# Tuning a nanobody against YlxQ

The nanobody covers a largely helical patch on YlxQ, an RNA-binding protein from Lactobacillales. A serine and neighbouring tyrosines lie among lysines and an aspartate, with glutamates and a proline in the adjoining loops. Every structure and every effect on binding described here comes from computation, not experiment.

Target sequence: MNEGNRQKAMNLIGLAMRAGKLITGEELTIADIRNEKAKIVFVANDASENTKKKVKDKSSYYEVPCFELFSEAEITQMIGKPRKVFGIVDNGFAKKTKELIEG

Starting nanobody: EVQLLESGGGEVQPGGSLRLSCAASGFDFSYAIMSWYRQAPGKQREWVSTIRYFDDTEYAESVKGRFTISRDNAKNTLYLQMSSLRAEDTAVYYCAKLRRGSEDPGDPSAYDYWGQGTLVTVKP

Predicted structure:
Amino acid sequence: MNEGNRQKAMNLIGLAMRAGKLITGEELTIADIRNEKAKIVFVANDASENTKKKVKDKSSYYEVPCFELFSEAEITQMIGKPRKVFGIVDNGFAKKTKELIEG
Amino acid sequence: EVQLLESGGGEVQPGGSLRLSCAASGFDFSYAIMSWYRQAPGKQREWVSTIRYFDDTEYAESVKGRFTISRDNAKNTLYLQMSSLRAEDTAVYYCAKLRRGSEDPGDPSAYDYWGQGTLVTVKP
Repeated sequence: MNEGNRQKAMNLIGLAMRAGKLITGEELTIADIRNEKAKIVFVANDASENTKKKVKDKSSYYEVPCFELFSEAEITQMIGKPRKVFGIVDNGFAKKTKELIEG
Repeated sequence: EVQLLESGGGEVQPGGSLRLSCAASGFDFSYAIMSWYRQAPGKQREWVSTIRYFDDTEYAESVKGRFTISRDNAKNTLYLQMSSLRAEDTAVYYCAKLRRGSEDPGDPSAYDYWGQGTLVTVKP
């Protein structure tokens, strides 16, 4: 992902948070993977390997895109609180964010 | 509409190699869990191998070290590289897509889509 698209994705995630379209926290995000509410999920690249594996495994069984693109510090900047795991629960925000990451 | 189309089967001598392909369409291939199964004449369908979207792979004990599952997400294609083939590998080989939310890739009832199969024959 190029630097311009990375910054656009961070800005879009911040907007999604202000719009009430994020779920944050490991347990709540995993629950929303299972409930099919989480459309795209993020785990901090500096999270423990156990946390990363737990989130990635659950995401794979539910076919939810999962990325390790941001540190906890960057997540804190985007969403205003320290979190290692979050997800986007809105199709529009998720689609645009995924396009920036993969495009 | 989901479609899975296997190819690459054929006749081969013992010890030989084949690569099977499965062209996939109608779903987001990059995030699916995909498997190969096989069915020899008169036998039940048998799990061969599974690949998850982080390229984490699993193999049946009978094929470990001889078969390699892989995928190319740009081409929406699943592969099975088979080497050191034996007479007991003779079967129709199927690709299959695991049902979203299922956590049991070794259970054939956990799959919602199957290809039509490609025949692999290992000559005596």

Numbering is sequential along each chain, not by an antibody scheme. All mutations are in the binder, and each mutant is built on and compared with the running best, initially the starting nanobody.

## Arg52→Phe and Tyr53→Ser

In CDR2, Arg52 lies against target Tyr61 and hydrogen-bonds to it, while Tyr53 rests on target Ser60. The pair of mutations is predicted to improve binding and is carried forward. Phe52 keeps the packing on Tyr61, and Ser53 hydrogen-bonds to Ser60 through both backbone and side chain. An aromatic ring plausibly suits the tyrosine and a small hydroxyl the serine, though neither mutation can be credited alone.

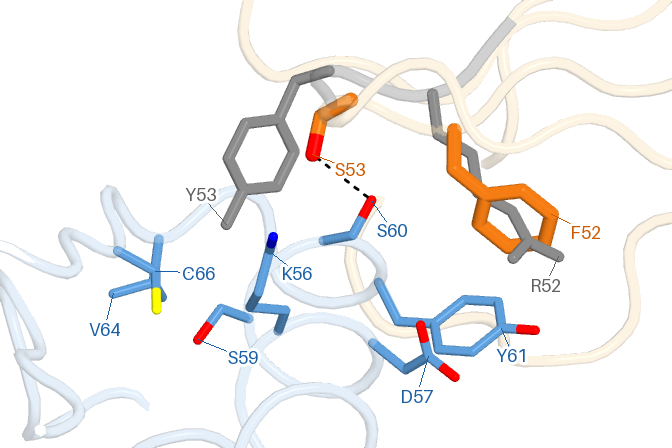
Arg52→Phe and Tyr53→Ser near target Ser60 and Tyr61, with old side chains gray, new ones orange and target residues blue. In every panel, a dashed line is a polar contact in that particular model; the description keeps to bonds found in a majority of the models.

## Phe54→Tyr

Phe54, also in CDR2, leans on target Lys56. With a hydroxyl added, the mutant is predicted to bind more tightly and becomes the running best. Tyr54 retains Lys56, extends its packing to target Asp57 and Ser60, and hydrogen-bonds to Asp57; binder Phe52 now reaches Ser60 too. The likely gain is a donor for the carboxylate at no cost to the ring.

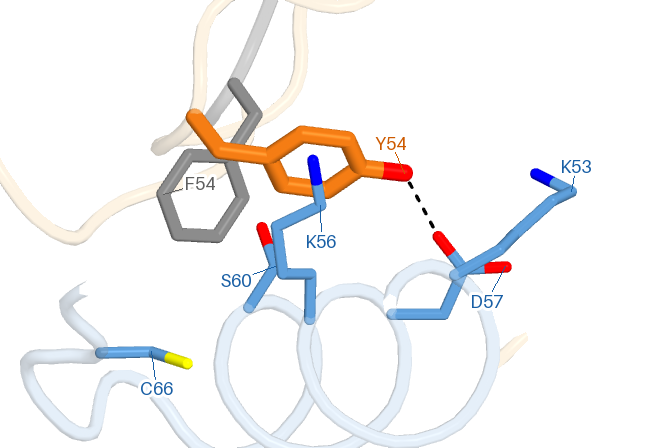
Phe54→Tyr beside target Lys56, Asp57 and Ser60.

## Tyr31→Glu and Ile33→Tyr

In CDR1, Tyr31 packs against target Glu63, Pro65 and Lys98 and hydrogen-bonds to Glu102, while Ile33 covers target Ser60 and Tyr61. Predicted binding is greatly reduced, and no reliable binding mode emerges. A carboxylate beside Glu63 may be repelled, or a ring at position 33 may crowd the helix.

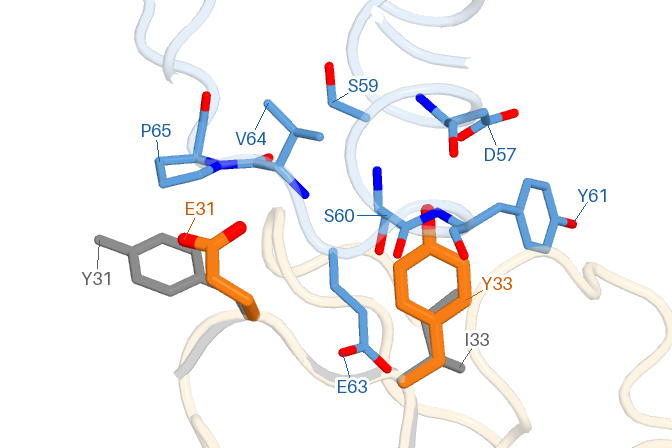
Tyr31→Glu and Ile33→Tyr, superimposed on the earlier pose, near target Ser60, Tyr61, Glu63 and Pro65.

## Ile33→Leu and Glu103→Val

Ile33 sits on target Ser60 and Tyr61; Glu103, in CDR3, also meets Tyr61 and forms a salt bridge with target Lys58. This combination is predicted to be strongly deleterious, and the nanobody cannot be placed with confidence. Valine cannot pair with the lysine, and leucine's different branching may fit less well, but the effects are not separated.

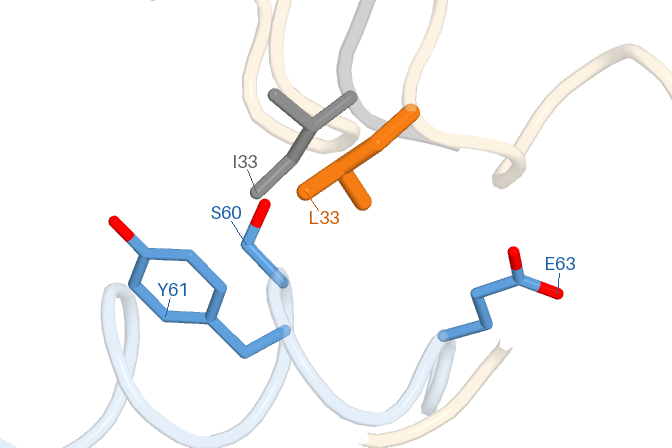
Ile33→Leu beside target Ser60, Tyr61 and Glu63.

## Tyr31→Arg and Tyr54→Thr

Tyr31 lies across target Glu63, Pro65 and Lys98, and Tyr54 across target Lys56, Asp57 and Ser60. The modelled interface deteriorates sharply, leaving no trustworthy contacts to inspect. Threonine is probably too short to replace Tyr54, and arginine trades a ring for a positive charge near Lys98.

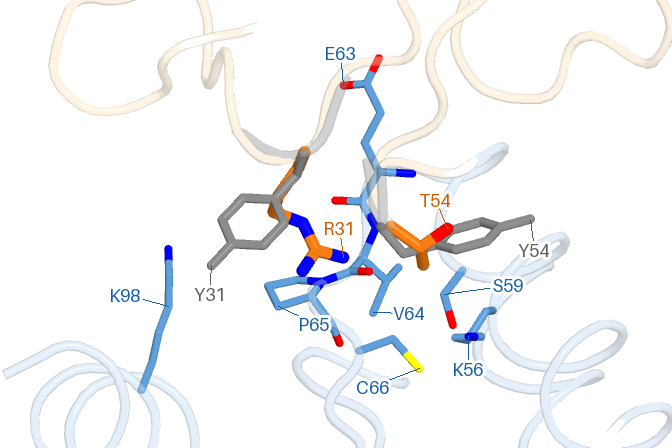
Tyr31→Arg and Tyr54→Thr, overlaid on the earlier pose, with target Lys56, Glu63, Pro65 and Lys98.

## Ala110→Gly

Ala110 belongs to CDR3 but has no persistent contact with the target. The mutation is predicted to be roughly neutral and is not kept. Glycine makes no lasting contact either, so the methyl group seems to matter little.

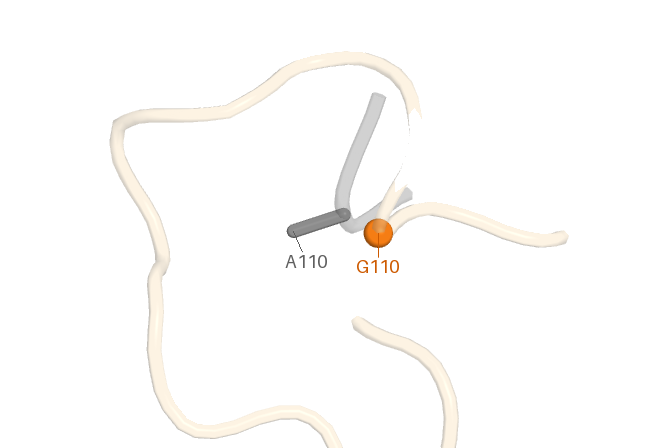
Ala110→Gly, with no target residue near enough to be drawn.

## Asp56→Ala and Glu58→Tyr

Of these CDR2 carboxylates, Asp56 only grazes target Lys53, and Glu58 has no regular partner. Predicted binding is improved, and both mutations join the running best. Ala56 makes no stable contact, Tyr58 hydrogen-bonds to Lys53, and binder Phe52 gains packing on target Asp57. The benefit could come from these contacts or from less negative charge near Asp57.

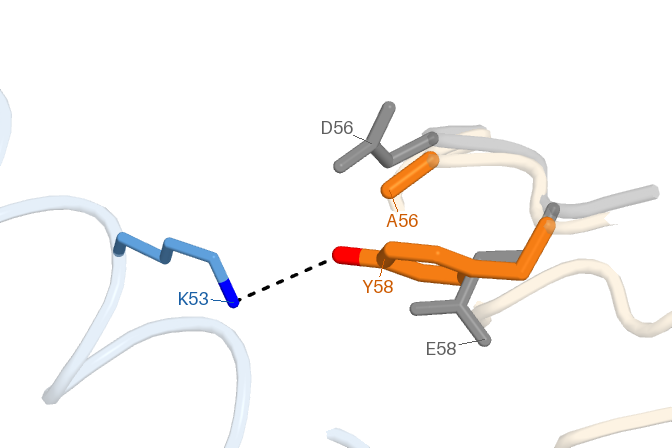
Asp56→Ala and Glu58→Tyr near target Lys53.

## Tyr54→Asn and Arg100→Ala

Tyr54 packs along the helix and bonds to target Asp57. Arg100, in CDR3, forms a salt bridge with target Glu36 and lies on Tyr62 and Glu63. The mutant is predicted to bind far more weakly, with no well-defined orientation. Shortening both side chains presumably strips packing from separate parts of the interface.

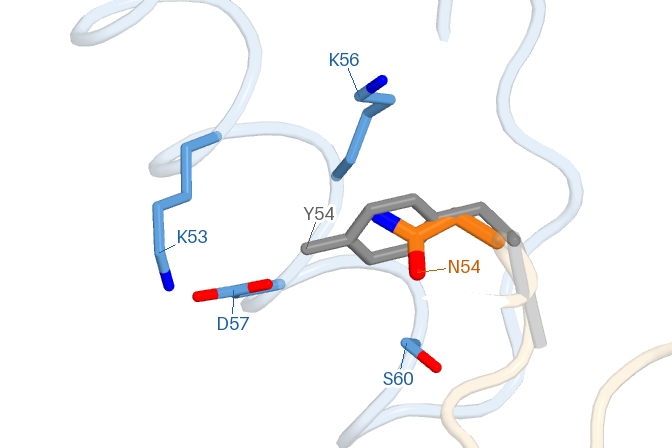
Tyr54→Asn, placed on the earlier pose, beside target Lys56, Asp57 and Ser60.

## Ser53→Arg

Ser53 holds target Ser60 through backbone and side-chain hydrogen bonds. This mutation alone is predicted to impair binding severely, and the docking becomes uncertain. Bulk is not the whole explanation, since the starting nanobody accommodates tyrosine here. Losing the hydroxyl while bringing a long, cationic chain near target Lys56 may be the difficulty.

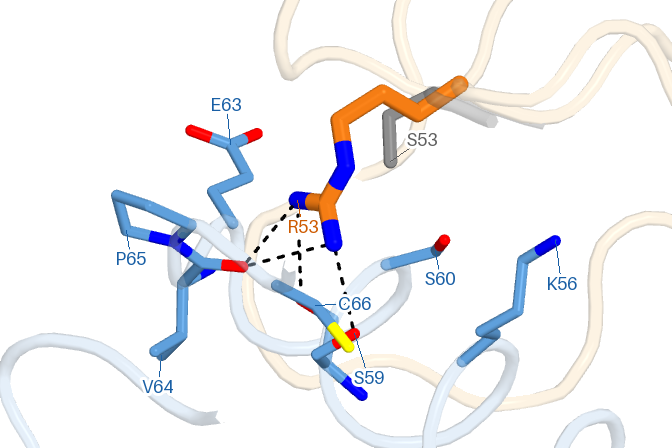
Ser53→Arg among target Lys56, Ser60, Val64 and Cys66.

## Gly101→Ala

Gly101, in CDR3, makes a backbone-to-backbone hydrogen bond with target Tyr61. Adding a methyl group is predicted to be highly deleterious, and no convincing complex results. The loop may need glycine's conformational freedom, or its smallness, to sit comfortably against the helix.

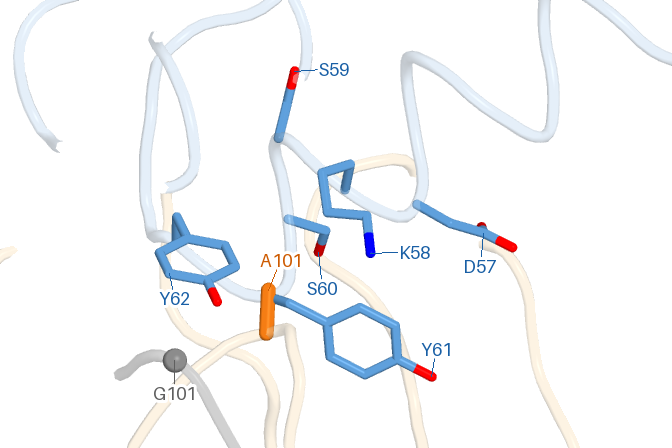
Gly101→Ala, superimposed on the earlier pose, near target Ser60, Tyr61 and Tyr62.

## Phe52→Ser and Tyr54→Gln

Phe52 covers target Asp57, Ser60 and Tyr61, and Tyr54 covers target Lys56, Asp57 and Ser60. The modelled interface deteriorates greatly. Ser52 merely brushes Ser60, while Gln54 keeps Lys56 and bonds to the backbone of target Cys66 instead of to Asp57. Binder Ser53 loses its backbone bond to Ser60, although Arg100 gains a bond to the backbone of target Tyr62. The new polar contacts apparently cannot make up for the lost aromatic packing.

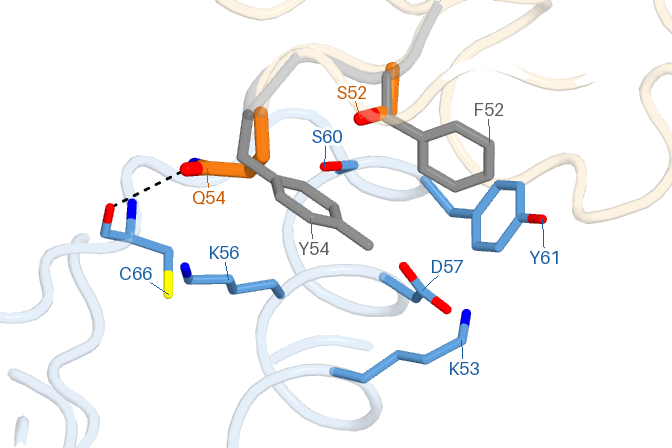
Phe52→Ser and Tyr54→Gln with target Lys56, Asp57, Ser60, Tyr61 and Cys66.

## Asp28→Thr and Asp55→Gly

Asp28 in CDR1, salt-bridged to target Lys98 at the start, by now hardly reaches it; Asp55 in CDR2 has no consistent partner. The mutant is predicted to bind more tightly and takes over as the running best. Neither new residue settles against the target. Elsewhere, binder Arg100 gains a hydrogen bond to the backbone of target Tyr62, and binder Tyr31 loses its bond to target Glu102. These contacts do not clearly explain the gain.

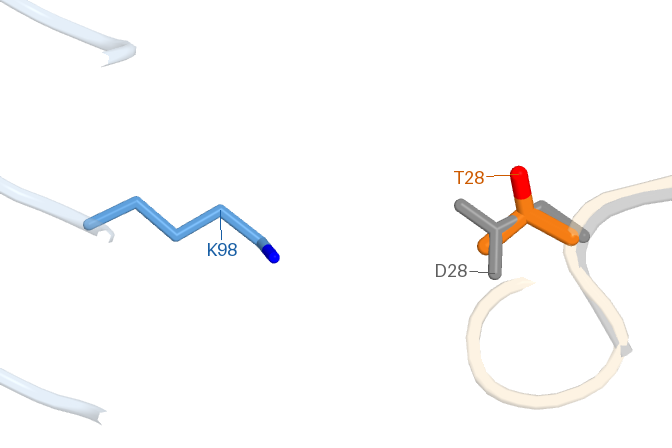
Asp28→Thr near target Lys98.

## Tyr31→Ser and Ser53→Ala

Tyr31 rests on target Glu63, Pro65 and Lys98, now hydrogen-bonding to that lysine, and Ser53 bonds to target Ser60. Predicted binding is drastically reduced, with no dependable arrangement of the partners. Loss of the ring at 31, the hydroxyl at 53, or both could be responsible.

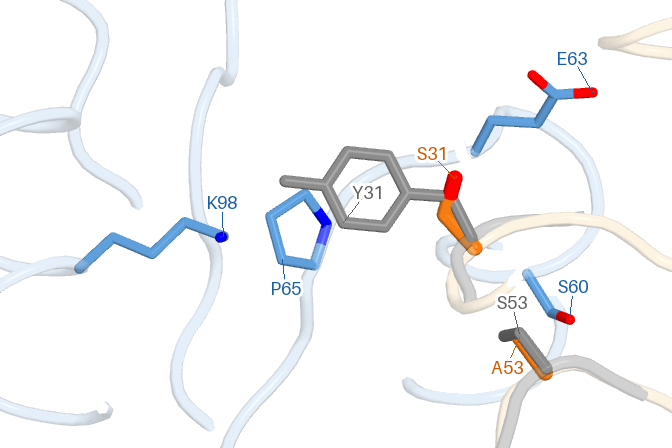
Tyr31→Ser and Ser53→Ala, overlaid on the earlier pose, with target Ser60, Glu63, Pro65 and Lys98.

## Arg100→Trp and Pro105→Met

Arg100 packs against target Glu36, Tyr62 and Glu63, pairing with Glu36 and bonding to the Tyr62 backbone. Pro105, further along CDR3, just skims target Tyr61. Predicted binding is essentially unchanged, so the running best stands. Trp100 reproduces the packing and backbone bond without the salt bridge, and Met105 stays peripheral. This suggests that a large side chain with a donor matters more at 100 than positive charge.

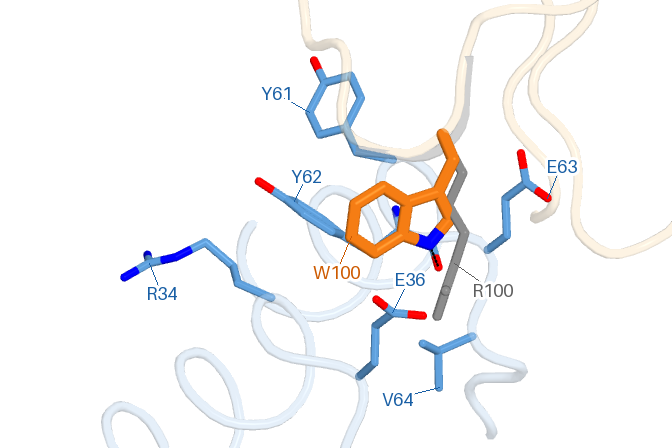
Arg100→Trp beside target Glu36, Tyr62 and Glu63.

## Arg100→Glu and Glu103→Gln

Arg100 pairs with target Glu36, while Glu103 pairs with target Lys58 and lies against Tyr61. Together the mutations are predicted to impair binding greatly, and the complex is poorly defined. Glu100 would probably be repelled by target Glu36 and Glu63, and Gln103 gives up the charge that complements Lys58.

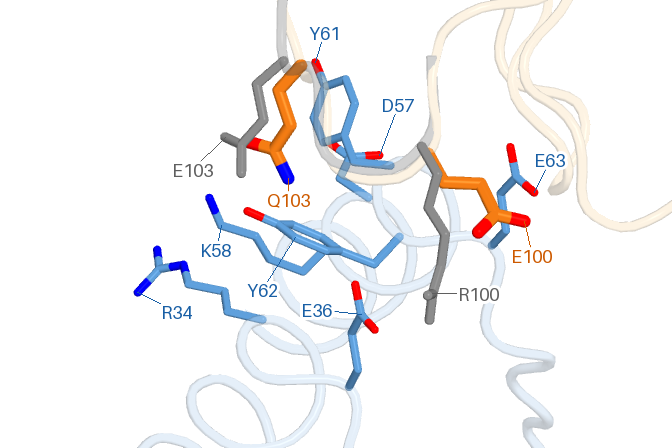
Arg100→Glu and Glu103→Gln, placed on the earlier pose, near target Glu36, Lys58, Tyr61 and Glu63.

## Gly101→Arg and Glu103→Tyr

Gly101 bonds to the backbone of target Tyr61, close to where Glu103 meets target Lys58. The mutant is predicted to bind much more weakly. Yet Arg101 keeps the backbone bond and forms a salt bridge with target Glu36, and Tyr103 packs against and hydrogen-bonds to target Tyr61 and Tyr62. These gains may be outweighed by loop strain without glycine, or by losing the Lys58 salt bridge and binder Arg100's packing on Glu36.

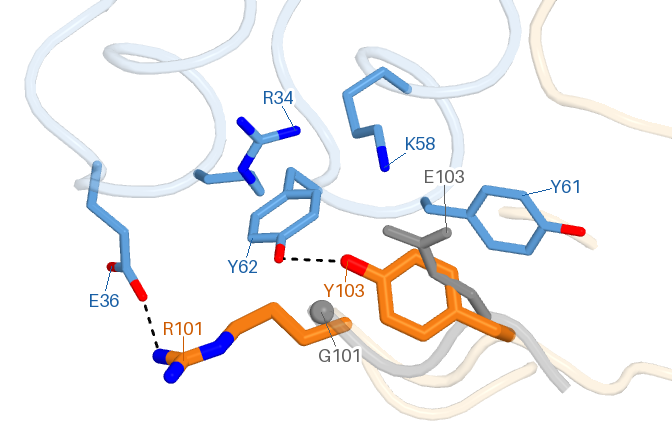
Gly101→Arg and Glu103→Tyr with target Glu36, Lys58, Tyr61 and Tyr62.

## Phe52→Asp

Phe52 spans target Asp57, Ser60 and Tyr61. The mutation is predicted to be strongly deleterious and yields no credible bound structure. Aspartate lacks the reach of phenylalanine or the original arginine, and its charge is probably unwelcome next to Asp57.

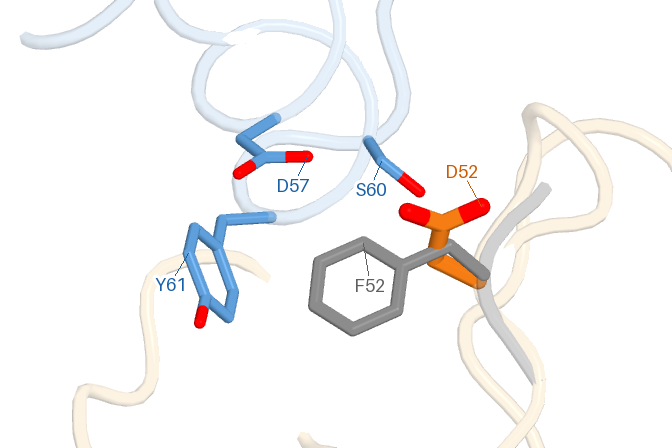
Phe52→Asp, superimposed on the earlier pose, beside target Asp57, Ser60 and Tyr61.

## The overall best design

The best design carries Asp28→Thr, Arg52→Phe, Tyr53→Ser, Phe54→Tyr, Asp55→Gly, Asp56→Ala and Glu58→Tyr. It is predicted to bind far more tightly than the starting nanobody, and its interface is modelled with confidence.

Final sequence: EVQLLESGGGEVQPGGSLRLSCAASGFTFSYAIMSWYRQAPGKQREWVSTIFSYGATYYAESVKGRFTISRDNAKNTLYLQMSSLRAEDTAVYYCAKLRRGSEDPGDPSAYDYWGQGTLVTVKP

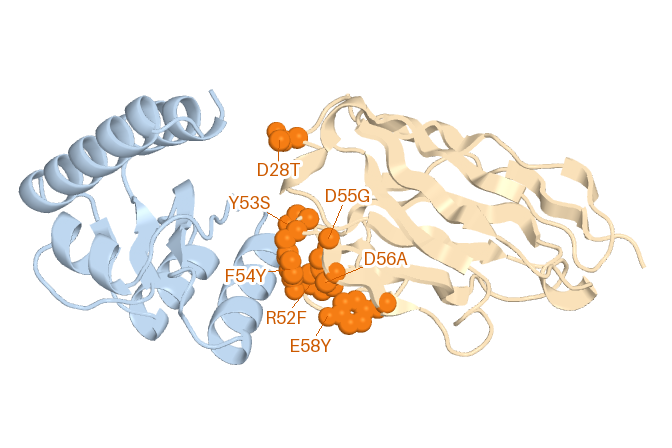
The final complex, with the target pale blue, the binder pale orange and side chains that differ from the start as orange spheres.

## What YlxQ wants from a binder

The predictions favor a binder that covers the helix around target Ser60 and Tyr61. In CDR2 that means an aromatic ring at 52, a small hydrogen-bonding serine at 53, and tyrosine at 54, whose hydroxyl reaches target Asp57. In CDR1 they favor keeping Tyr31 over target Glu63, Pro65 and Lys98, and the aliphatic Ile33 against the helix, although both are varied only in double mutants.

In CDR3 they favor glycine at 101, a large donor such as arginine or tryptophan at 100, and probably a carboxylate at 103 facing target Lys58. Binder Lys97 pairs with target Glu63 and binder Leu98 rests on target Tyr61, but neither is tested by mutation.

The models argue against shrinking the interface aromatics, putting arginine at 53, adding a side chain at 101, or placing carboxylates opposite target Glu36, Asp57 or Glu63. The acidic residues at the binder's periphery, at 28, 55, 56 and 58, offer more freedom: replacing them in pairs is predicted to help, though none of those positions is among the main contacts of the final interface.